# Designing a nanobody against a Burkholderia LBP/BPI/CETP family protein

An arginine on a β-strand, with its long aliphatic stem and positively charged tip, offers a binder two kinds of chemistry at once. It belongs to our target, an LBP/BPI/CETP family protein from Burkholderia, or possibly one domain of it.

Target sequence: MTQEKNSRFGVVPYEGPVYQAARIQPDDAVLGLDVHITARGANRSTGFHVFLRIDPAQIAPPELDFVNLPPTGIVAQVIVPLSVSTTLKYPLNVEFVTIHDARGSHRVPIERILAANAA

Starting nanobody: QVQLVESGGGLVQAGGSLRLSCAASGIILEDYSVAWYRQDPGKQRALVARISIFDRISYDDSVKGRFTISRDNAKNTVHLQMNSLKPEDTAVYYCNAYSLVDEKDYWGQGTQVTVSS

Folding the sequences together gives this model.
Amino acid sequence: MTQEKNSRFGVVPYEGPVYQAARIQPDDAVLGLDVHITARGANRSTGFHVFLRIDPAQIAPPELDFVNLPPTGIVAQVIVPLSVSTTLKYPLNVEFVTIHDARGSHRVPIERILAANAA
Amino acid sequence: QVQLVESGGGLVQAGGSLRLSCAASGIILEDYSVAWYRQDPGKQRALVARISIFDRISYDDSVKGRFTISRDNAKNTVHLQMNSLKPEDTAVYYCNAYSLVDEKDYWGQGTQVTVSS
């Protein structure tokens, strides 16, 4: 059993997160290096601060931390959707994004999406 | 005022051990990604070891199995246990604390490690 060390910055959301990663094509003719990475889910209250950040020490290829920072003040107790994204460059031979969260490390496959379809 | 202070460096014979410490004031290191970097003369600083806010640990390949990074949150410190030291480990070692929230770095002044053959 892997023992996770929970800090106040690594609270597991009420739902998810569910991760997606896809290459962005600036037009139909060229597959670019840009990968759009999204985390979606929900929290049990307002006031969470949610983000995806790279660790500058993990750049080849870049790895991400999903951080779900709980509120410190008065909040409304309602289910609040979360959706955060970032765009990073990955060499074309890289097939997965590694994302770390409070549950561990996850390999997220990089899919292809045409830029016209993303609009 | 944020301050990181390294200690525990010095001169040691090859095969020996040192324990580096990074003590912080003005921040709570538990909330930071903390790393040890080394700097050789005329070169850029290079990552040696890192411990994230989820306590995920990574090492440079050259030190795996010999060095161990750890936190002592009660003392607001991070340590680097350096075993089986080699002359090529000779460098100035720096503590770095990185906030994922603010995307800001703090650096210590460095501590010299010298390994004689």
């Amino acid at each position: 059993m892997t023992q996770e060390k929970n800090s106040r910055f690594g609270v597991v959301p009420y739902e998810g997160p569910v991760y997606q990663a896809a290459r962005i094509q600036p037009d139909d003719a060229v597959l670019g290096l840009d990968v759009h990475i999204t985390a979606r889910g929900a929290n049990r209250s307002t006031g969470f601060h949610v983000f995806l950040r790279i660790d500058p020490a993990q750049i080849a290829p870049p790895e991400l931390d999903f951080v779900n920072l709980p509120p410190t003040g008065i909040v409304a107790q309602v289910i609040v959707p979360l959706s955060v994204s970032t765009t990073l460059k990955y060499p074309l031979n890289v097939e997965f994004v590694t994302i770390h969260d409070a549950r561990g490390s996850h390999r997220v496959p990089i899919e292809r999406i045409l830029a016209a379809n993303a609009a | 005022q944020v301050q990181l202070v390294e200690s525990g460096g010095g001169l040691v014979q090859a095969g020996g051990s040192l324990r580096l410490s990074c003590a912080a004031s003005g921040i709570i290191l538990e909330d930071y990604s903390v790393a040890w970097y080394r700097q050789d003369p005329g070169k850029q600083r290079a990552l040696v070891a890192r411990i994230s806010i989820f306590d995920r640990i990574s090492y440079d390949d050259s030190v795996k199995g010999r060095f161990t990074i750890s936190r002592d949150n009660a003392k607001n410190t991070v340590h680097l246990q350096m075993n089986s030291l080699k002359p090529e480990d000779t460098a100035v070692y720096y503590c770095n604390a990185y906030s994922l929230v603010d995307e800001k770095d703090y650096w210590g002044q460095g501590t010299q490690v010298t390994v004689s053959s």

All structures and outcomes here are computed, and none has experimental confirmation. Numbering runs sequentially along each chain, without an antibody scheme. Every swap is in the nanobody, and each design is made from and compared with the template, the best sequence so far.

## 1. Ile53Leu and Arg56Gln

Problem: What is the expected affinity change for Ile53Leu with Arg56Gln?

Solution: A large decrease. In the template's CDR2, Ile53 rests against target Phe9, while Arg56 forms a salt bridge with target Glu63 and hydrogen-bonds to target His100. Leucine moves the branch point and glutamine removes the charge. Either could explain why the model can no longer place the nanobody reliably.

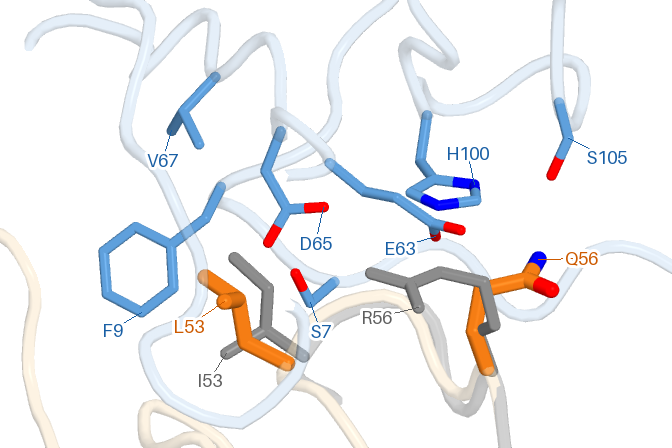
Arg56Gln and Ile53Leu laid onto the template's pose, with old side chains gray, new ones orange and target residues, including Phe9, Glu63 and His100, blue. These views use one predicted model apiece and draw its polar contacts as dashes; the text goes by what most predictions agree on, which may be fewer bonds.

## 2. Asp55Glu and Leu100Phe

Problem: Is there any binding benefit from Asp55Glu with Leu100Phe?

Solution: None. The pair is a major predicted liability. Binder Asp55 in CDR2 has no steady contact, whereas Leu100 in CDR3 lies against target Arg53 and Asp65 and makes a backbone hydrogen bond to that arginine. A rigid ring may crowd this spot, but the design yields no dependable complex and the swaps cannot be separated.

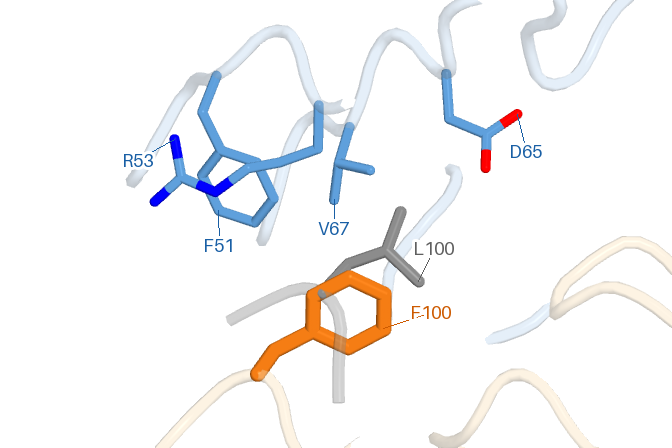
Leu100Phe laid onto the template's pose near target Phe51, Arg53, Asp65 and Val67.

## 3. Glu103Phe

Problem: Does Glu103Phe compromise binding relative to the template?

Solution: Yes, severely, in the prediction. Glu103 in CDR3 lies along target Arg53 and forms a salt bridge with it. A phenyl ring can stack on arginine but cannot supply an opposite charge, which probably explains why the docking becomes uncertain.

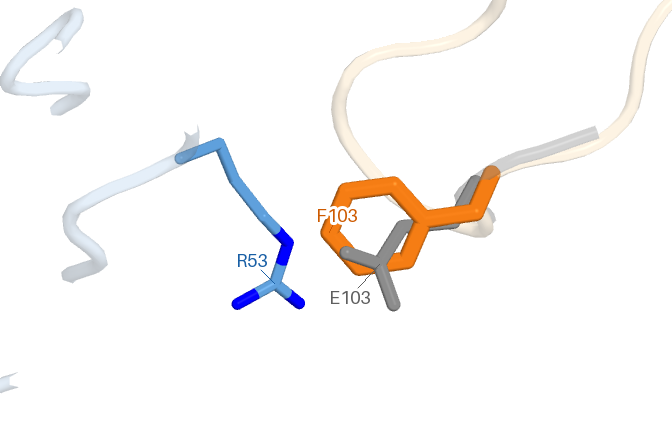
Glu103Phe laid onto the template's pose beside target Arg53.

## 4. Phe54Leu and Tyr98Phe

Problem: Would you expect Phe54Leu with Tyr98Phe to bind less or more avidly than the template?

Solution: Far less avidly, by prediction. Phe54 in CDR2 presses against target Asp65, His100 and Asp101, and Tyr98 in CDR3 covers target Pro56. One swap gives up a flat ring and the other a hydroxyl. Both look conservative, yet together they leave the binding mode unresolved.

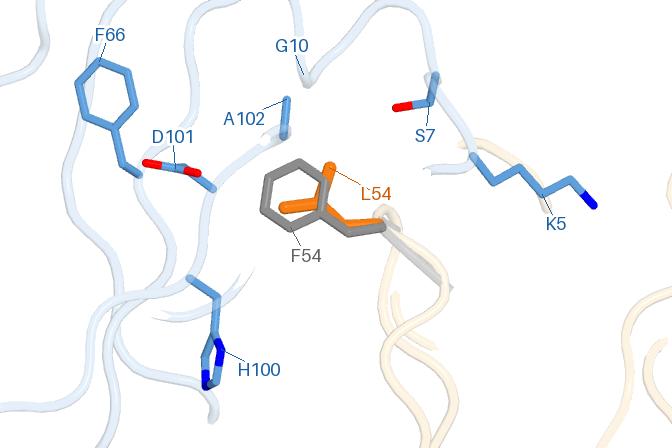
Phe54Leu laid onto the template's pose near target Phe66, His100, Asp101 and Ala102.

## 5. Ile53Pro

Problem: How is affinity expected to change with Ile53Pro?

Solution: It falls steeply, and no clear complex emerges. Binder Ile53 gives target Phe9 a hydrophobic partner. Proline has less reach and restricts the backbone. Since the design containing leucine also fares badly, isoleucine's particular shape may matter here.

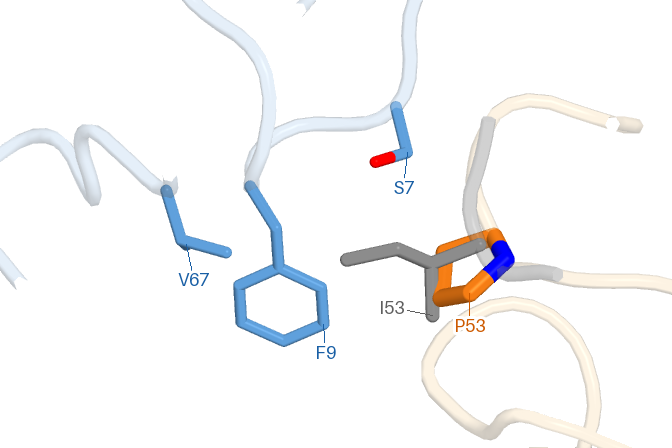
Ile53Pro laid onto the template's pose near target Ser7, Phe9 and Val67.

## 6. Glu103Asp

Problem: Does binding gain anything from Glu103Asp?

Solution: No, the modelled cost is heavy. Aspartate keeps the charge that Glu103 offers target Arg53 but is one methylene shorter, and the nanobody's position becomes doubtful. Taken with the phenylalanine result, this suggests that the salt bridge needs both charge and reach.

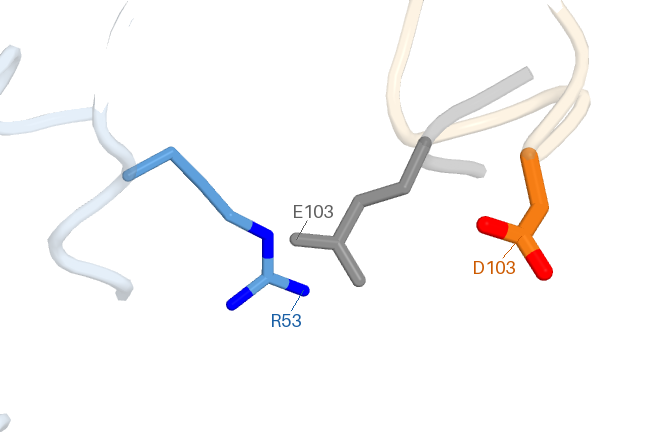
Glu103Asp laid onto the template's pose beside target Arg53.

## 7. Ser58Asp and Tyr98Phe

Problem: Do Ser58Asp and Tyr98Phe together compromise binding?

Solution: Yes, predicted binding is much weaker, with no trustworthy geometry. Binder Ser58 in CDR2 hydrogen-bonds to target Gln58, and aspartate puts a charge in place of its hydroxyl. Tyr98 again loses its own hydroxyl near target Pro56. Tyr98Phe is shared with design 4, which makes it a suspect without isolating it.

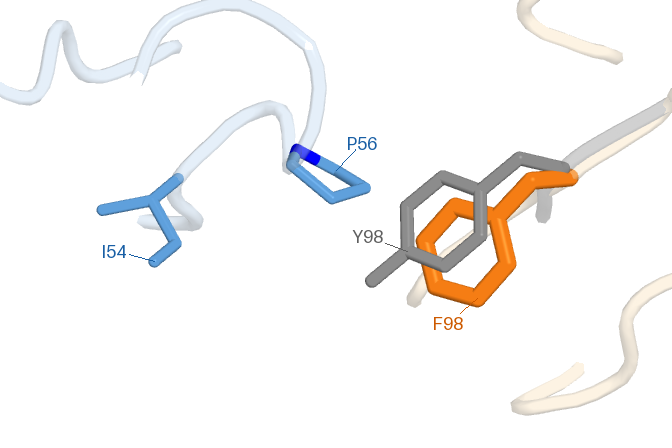
Tyr98Phe laid onto the template's pose near target Ile54 and Pro56.

## 8. Phe54Tyr

Problem: Is the Phe54Tyr design predicted to bind less or more avidly?

Solution: Much less avidly. The ring that meets target Asp65, His100 and Asp101 remains, and only a hydroxyl is added, yet the model cannot settle on a complex. The site may lack room for that oxygen, or bury it without a hydrogen-bond partner.

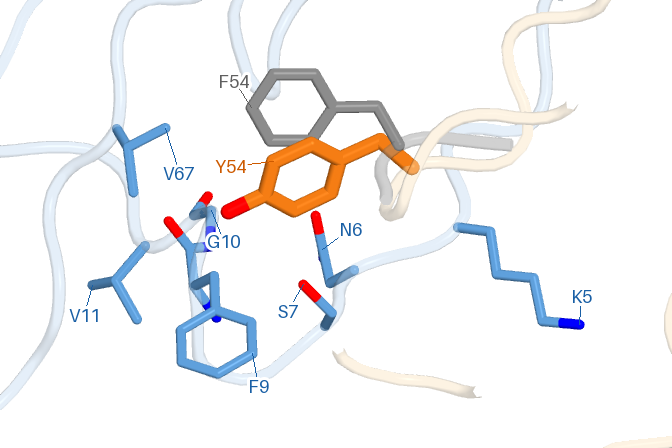
Phe54Tyr laid onto the template's pose near target Asn6, Ser7, Phe9, Gly10 and Val67.

## 9. Phe54Arg and Tyr98Thr

Problem: What affinity change is expected from Phe54Arg with Tyr98Thr?

Solution: A sharp decrease, without a well-defined complex. Arginine might seem suited to target Asp65 and Asp101, but it replaces Phe54's flat ring with a flexible chain. Threonine offers target Pro56 much less surface than Tyr98 does. Losing either aromatic contact could outweigh any charge attraction.

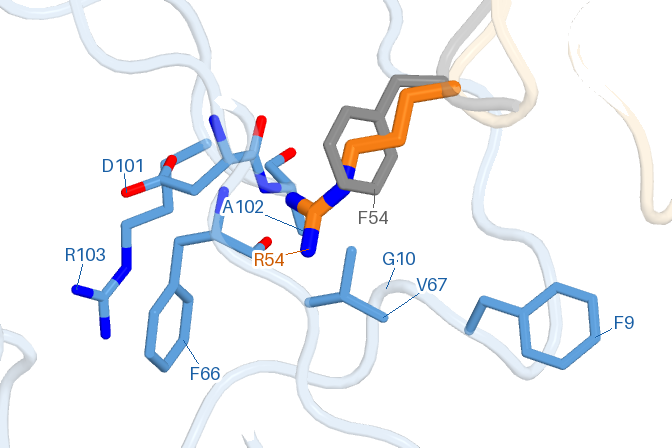
Phe54Arg laid onto the template's pose near target Phe9, Phe66, Asp101 and Ala102.

## 10. Val101Tyr

Problem: Any binding benefit from Val101Tyr?

Solution: None. It is a serious liability in the model. Val101 in CDR3 makes a compact hydrophobic contact with target Phe51. Tyrosine could in principle pair ring with ring, but no reliable arrangement appears, perhaps because it is too bulky and polar for this spot.

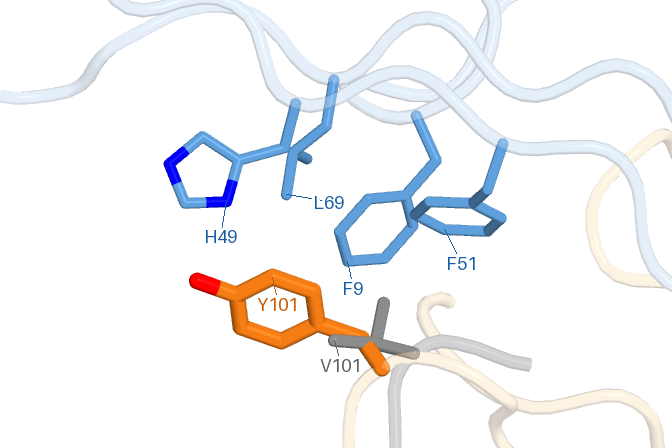
Val101Tyr laid onto the template's pose near target Phe9, His49, Phe51 and Leu69.

## 11. Val101Thr

Problem: Does Val101Thr compromise binding?

Solution: Yes, the computed loss is large and the placement uncertain. Threonine nearly matches valine's shape but trades a methyl for a hydroxyl beside target Phe51. Size alone therefore seems not to explain this position, which apparently favors a side chain both small and nonpolar.

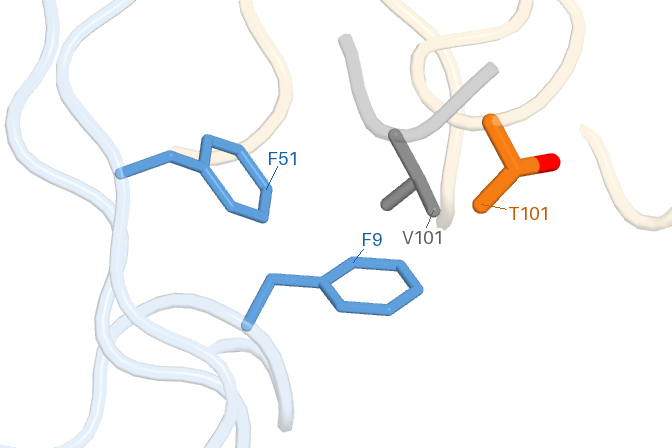
Val101Thr laid onto the template's pose near target Phe9 and Phe51.

## 12. Asp31Tyr and Phe54Tyr

Problem: With Asp31Tyr and Phe54Tyr, is the nanobody expected to bind less or more avidly?

Solution: Far less avidly. Asp31 in CDR1 touches target Phe9, so a ring there is chemically plausible, but no convincing complex results. Phe54Tyr is already very costly alone. We learn only that Asp31Tyr does not rescue it.

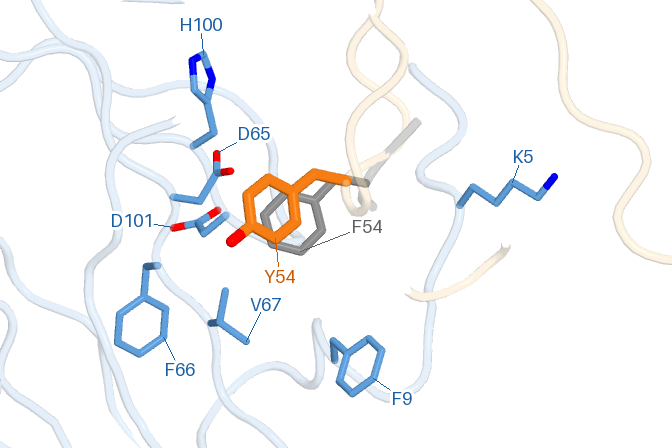
Phe54Tyr laid onto the template's pose near target Phe9, Asp65, His100 and Asp101.

## 13. Leu100Val and Asp105Asn

Problem: What is the expected affinity change for Leu100Val with Asp105Asn?

Solution: An increase. Leu100 lies against target Arg53 and Asp65, whereas Val100 meets target Phe9 and Val67 and keeps the backbone hydrogen bond to Arg53. The smaller side chain thus finds nonpolar company, a likely source of the gain, although no design isolates it.

Binder position 105, also in CDR3, has no steady contact before or after losing its charge. Elsewhere, binder Arg71 comes close to target Lys5, a potentially repulsive pairing. Both swaps are carried into the new template.

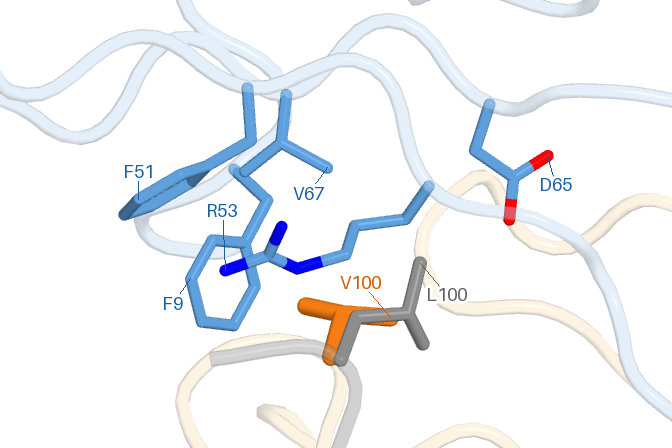
Leu100Val among target Phe9, Phe51, Arg53, Asp65 and Val67.

## 14. Asp31Leu

Problem: Is there a binding benefit from Asp31Leu?

Solution: No, it carries a large predicted penalty. In the current template, Asp31 forms a salt bridge with target Arg8 as well as touching target Phe9. Leucine could suit the ring but cannot pair with the arginine, which may be why the complex becomes ill-defined.

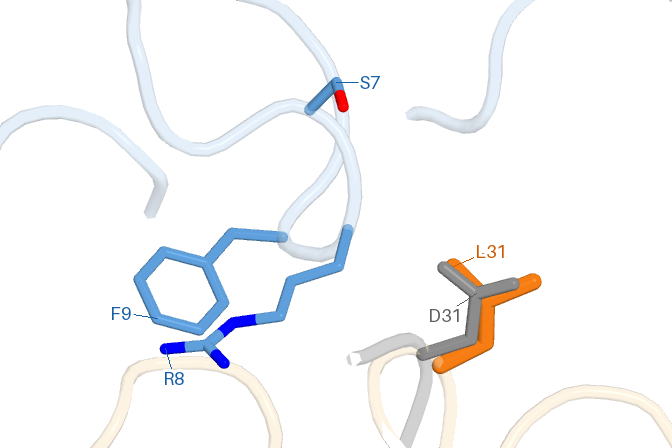
Asp31Leu near target Ser7, Arg8 and Phe9.

## 15. Arg56Ser

Problem: Does Arg56Ser compromise binding relative to the template?

Solution: Yes, greatly, according to the model, which loses track of where the nanobody sits. Arg56 now hydrogen-bonds to target His100 and lies against both it and target Gly104. Serine is probably too short to do either. The earlier design containing glutamine also suffers, consistent with a need for arginine's length and charged tip.

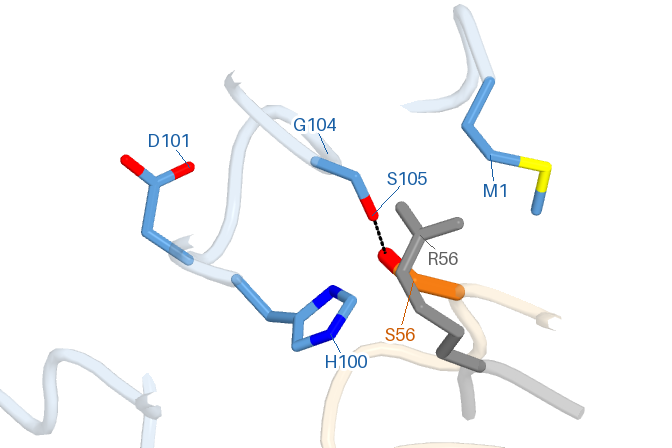
Arg56Ser near target His100, Asp101, Gly104 and Ser105.

## 16. Glu30Gln and Tyr98Asn

Problem: Should Glu30Gln with Tyr98Asn bind less or more avidly?

Solution: Much less avidly, in a prediction that offers no firm docking. Glu30 in CDR1 only grazes target Lys5, and glutamine removes its charge. Asparagine takes away the ring that Tyr98 sets against target Pro56. That looks the greater loss, but the swaps are not tested apart.

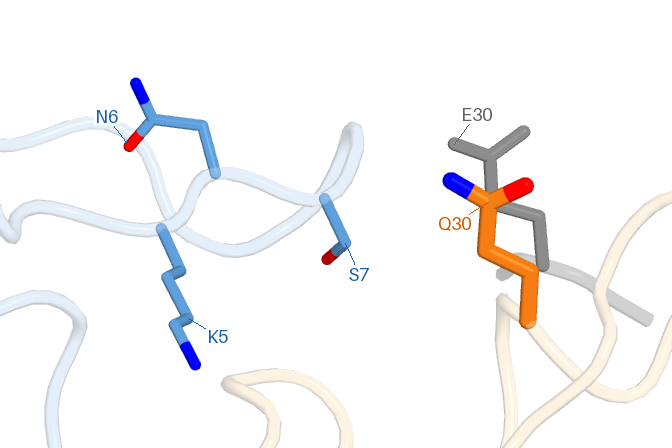
Glu30Gln near target Lys5, Asn6 and Ser7.

## 17. Ser58Asn

Problem: What affinity change is expected from Ser58Asn?

Solution: A large increase. In this template binder Ser58 just brushes target Gln58, while the longer asparagine settles against target Ala57. Nearby, binder Arg50 gives up its salt bridge with target Asp55, and instead lies against target Pro56 and hydrogen-bonds to its backbone. Target Lys5 loses both a salt bridge with binder Asp55 and its like-charged neighbor, binder Arg71.

A neutral amide seems to allow a closer fit to the target's Pro56 and Ala57 loop. Ser58Asn joins the template.

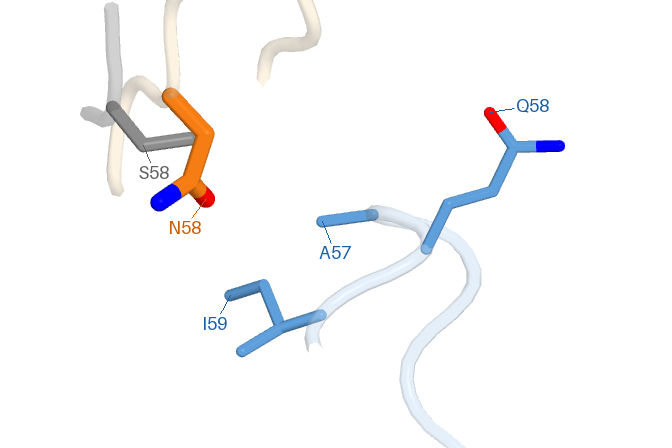
Ser58Asn beside target Ala57, Gln58 and Ile59.

## 18. Val100Asp and Glu103Gln

Problem: Any binding benefit from Val100Asp with Glu103Gln?

Solution: None. Predicted binding drops steeply, and the interface is no longer well determined. Val100 nestles among target Phe9, Arg53 and Val67, so aspartate brings a charge to largely nonpolar surroundings. Glutamine removes the charge behind Glu103's salt bridge with target Arg53. Either swap could be responsible.

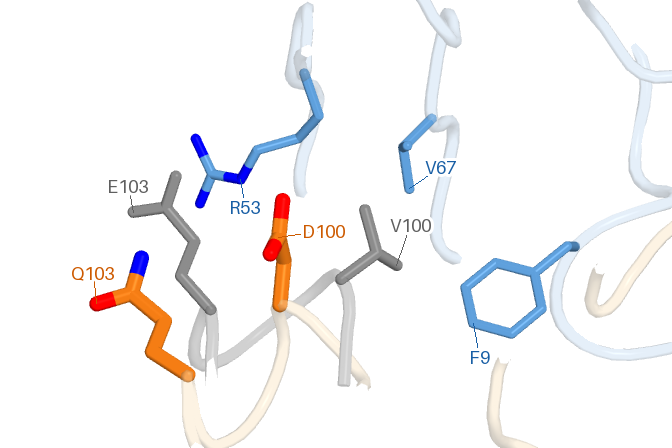
Val100Asp and Glu103Gln laid onto the template's pose near target Phe9, Arg53 and Val67.

## What the target wants from a binder

The best overall is design 17, carrying Ser58Asn, Leu100Val and Asp105Asn. Its interface is modelled with confidence, and it is predicted to bind far better than the starting nanobody.

Final nanobody: QVQLVESGGGLVQAGGSLRLSCAASGIILEDYSVAWYRQDPGKQRALVARISIFDRINYDDSVKGRFTISRDNAKNTVHLQMNSLKPEDTAVYYCNAYSVVDEKNYWGQGTQVTVSS

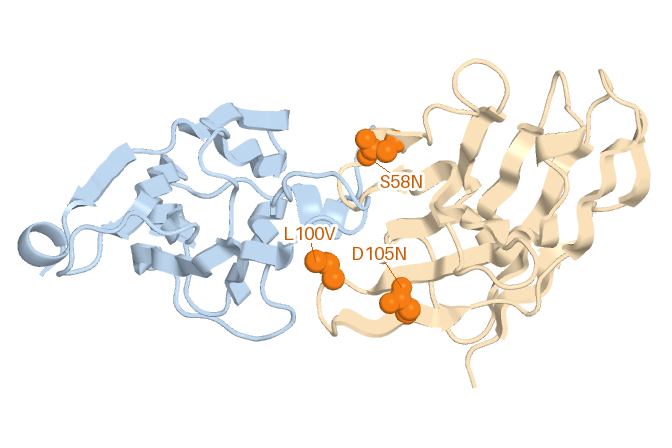
The final complex, with the target pale blue, the nanobody pale orange and side chains that differ from the start as orange spheres.

At target Arg53, the predictions favor backbone hydrogen bonds from binder Val100 and Val101, plus a full-length glutamate at binder position 103. Small nonpolar side chains suit positions 100 and 101, with Val100 reaching target Phe9 and Val67.

Target Phe9 also meets binder Ile53 and Phe54, and the latter's unsubstituted ring extends to target Asp65, His100, Asp101 and Ala102. Arginine is favored at binder position 56, where it hydrogen-bonds to target His100 and, in the final model, pairs with target Asp55. The loop holding target Pro56 and Ala57 is covered by binder Arg50, Asn58, Tyr98 and framework Leu47, although Tyr98 is never changed alone and Leu47 and Arg50 are never changed at all.

The predictions argue against hydroxyl-bearing replacements at binder positions 54 and 101, proline at 53, serine at 56, leucine in place of Asp31, and a shorter or uncharged side chain at 103. They favor keeping these close fits intact, since even one added oxygen or one missing methylene can unsettle the modelled complex.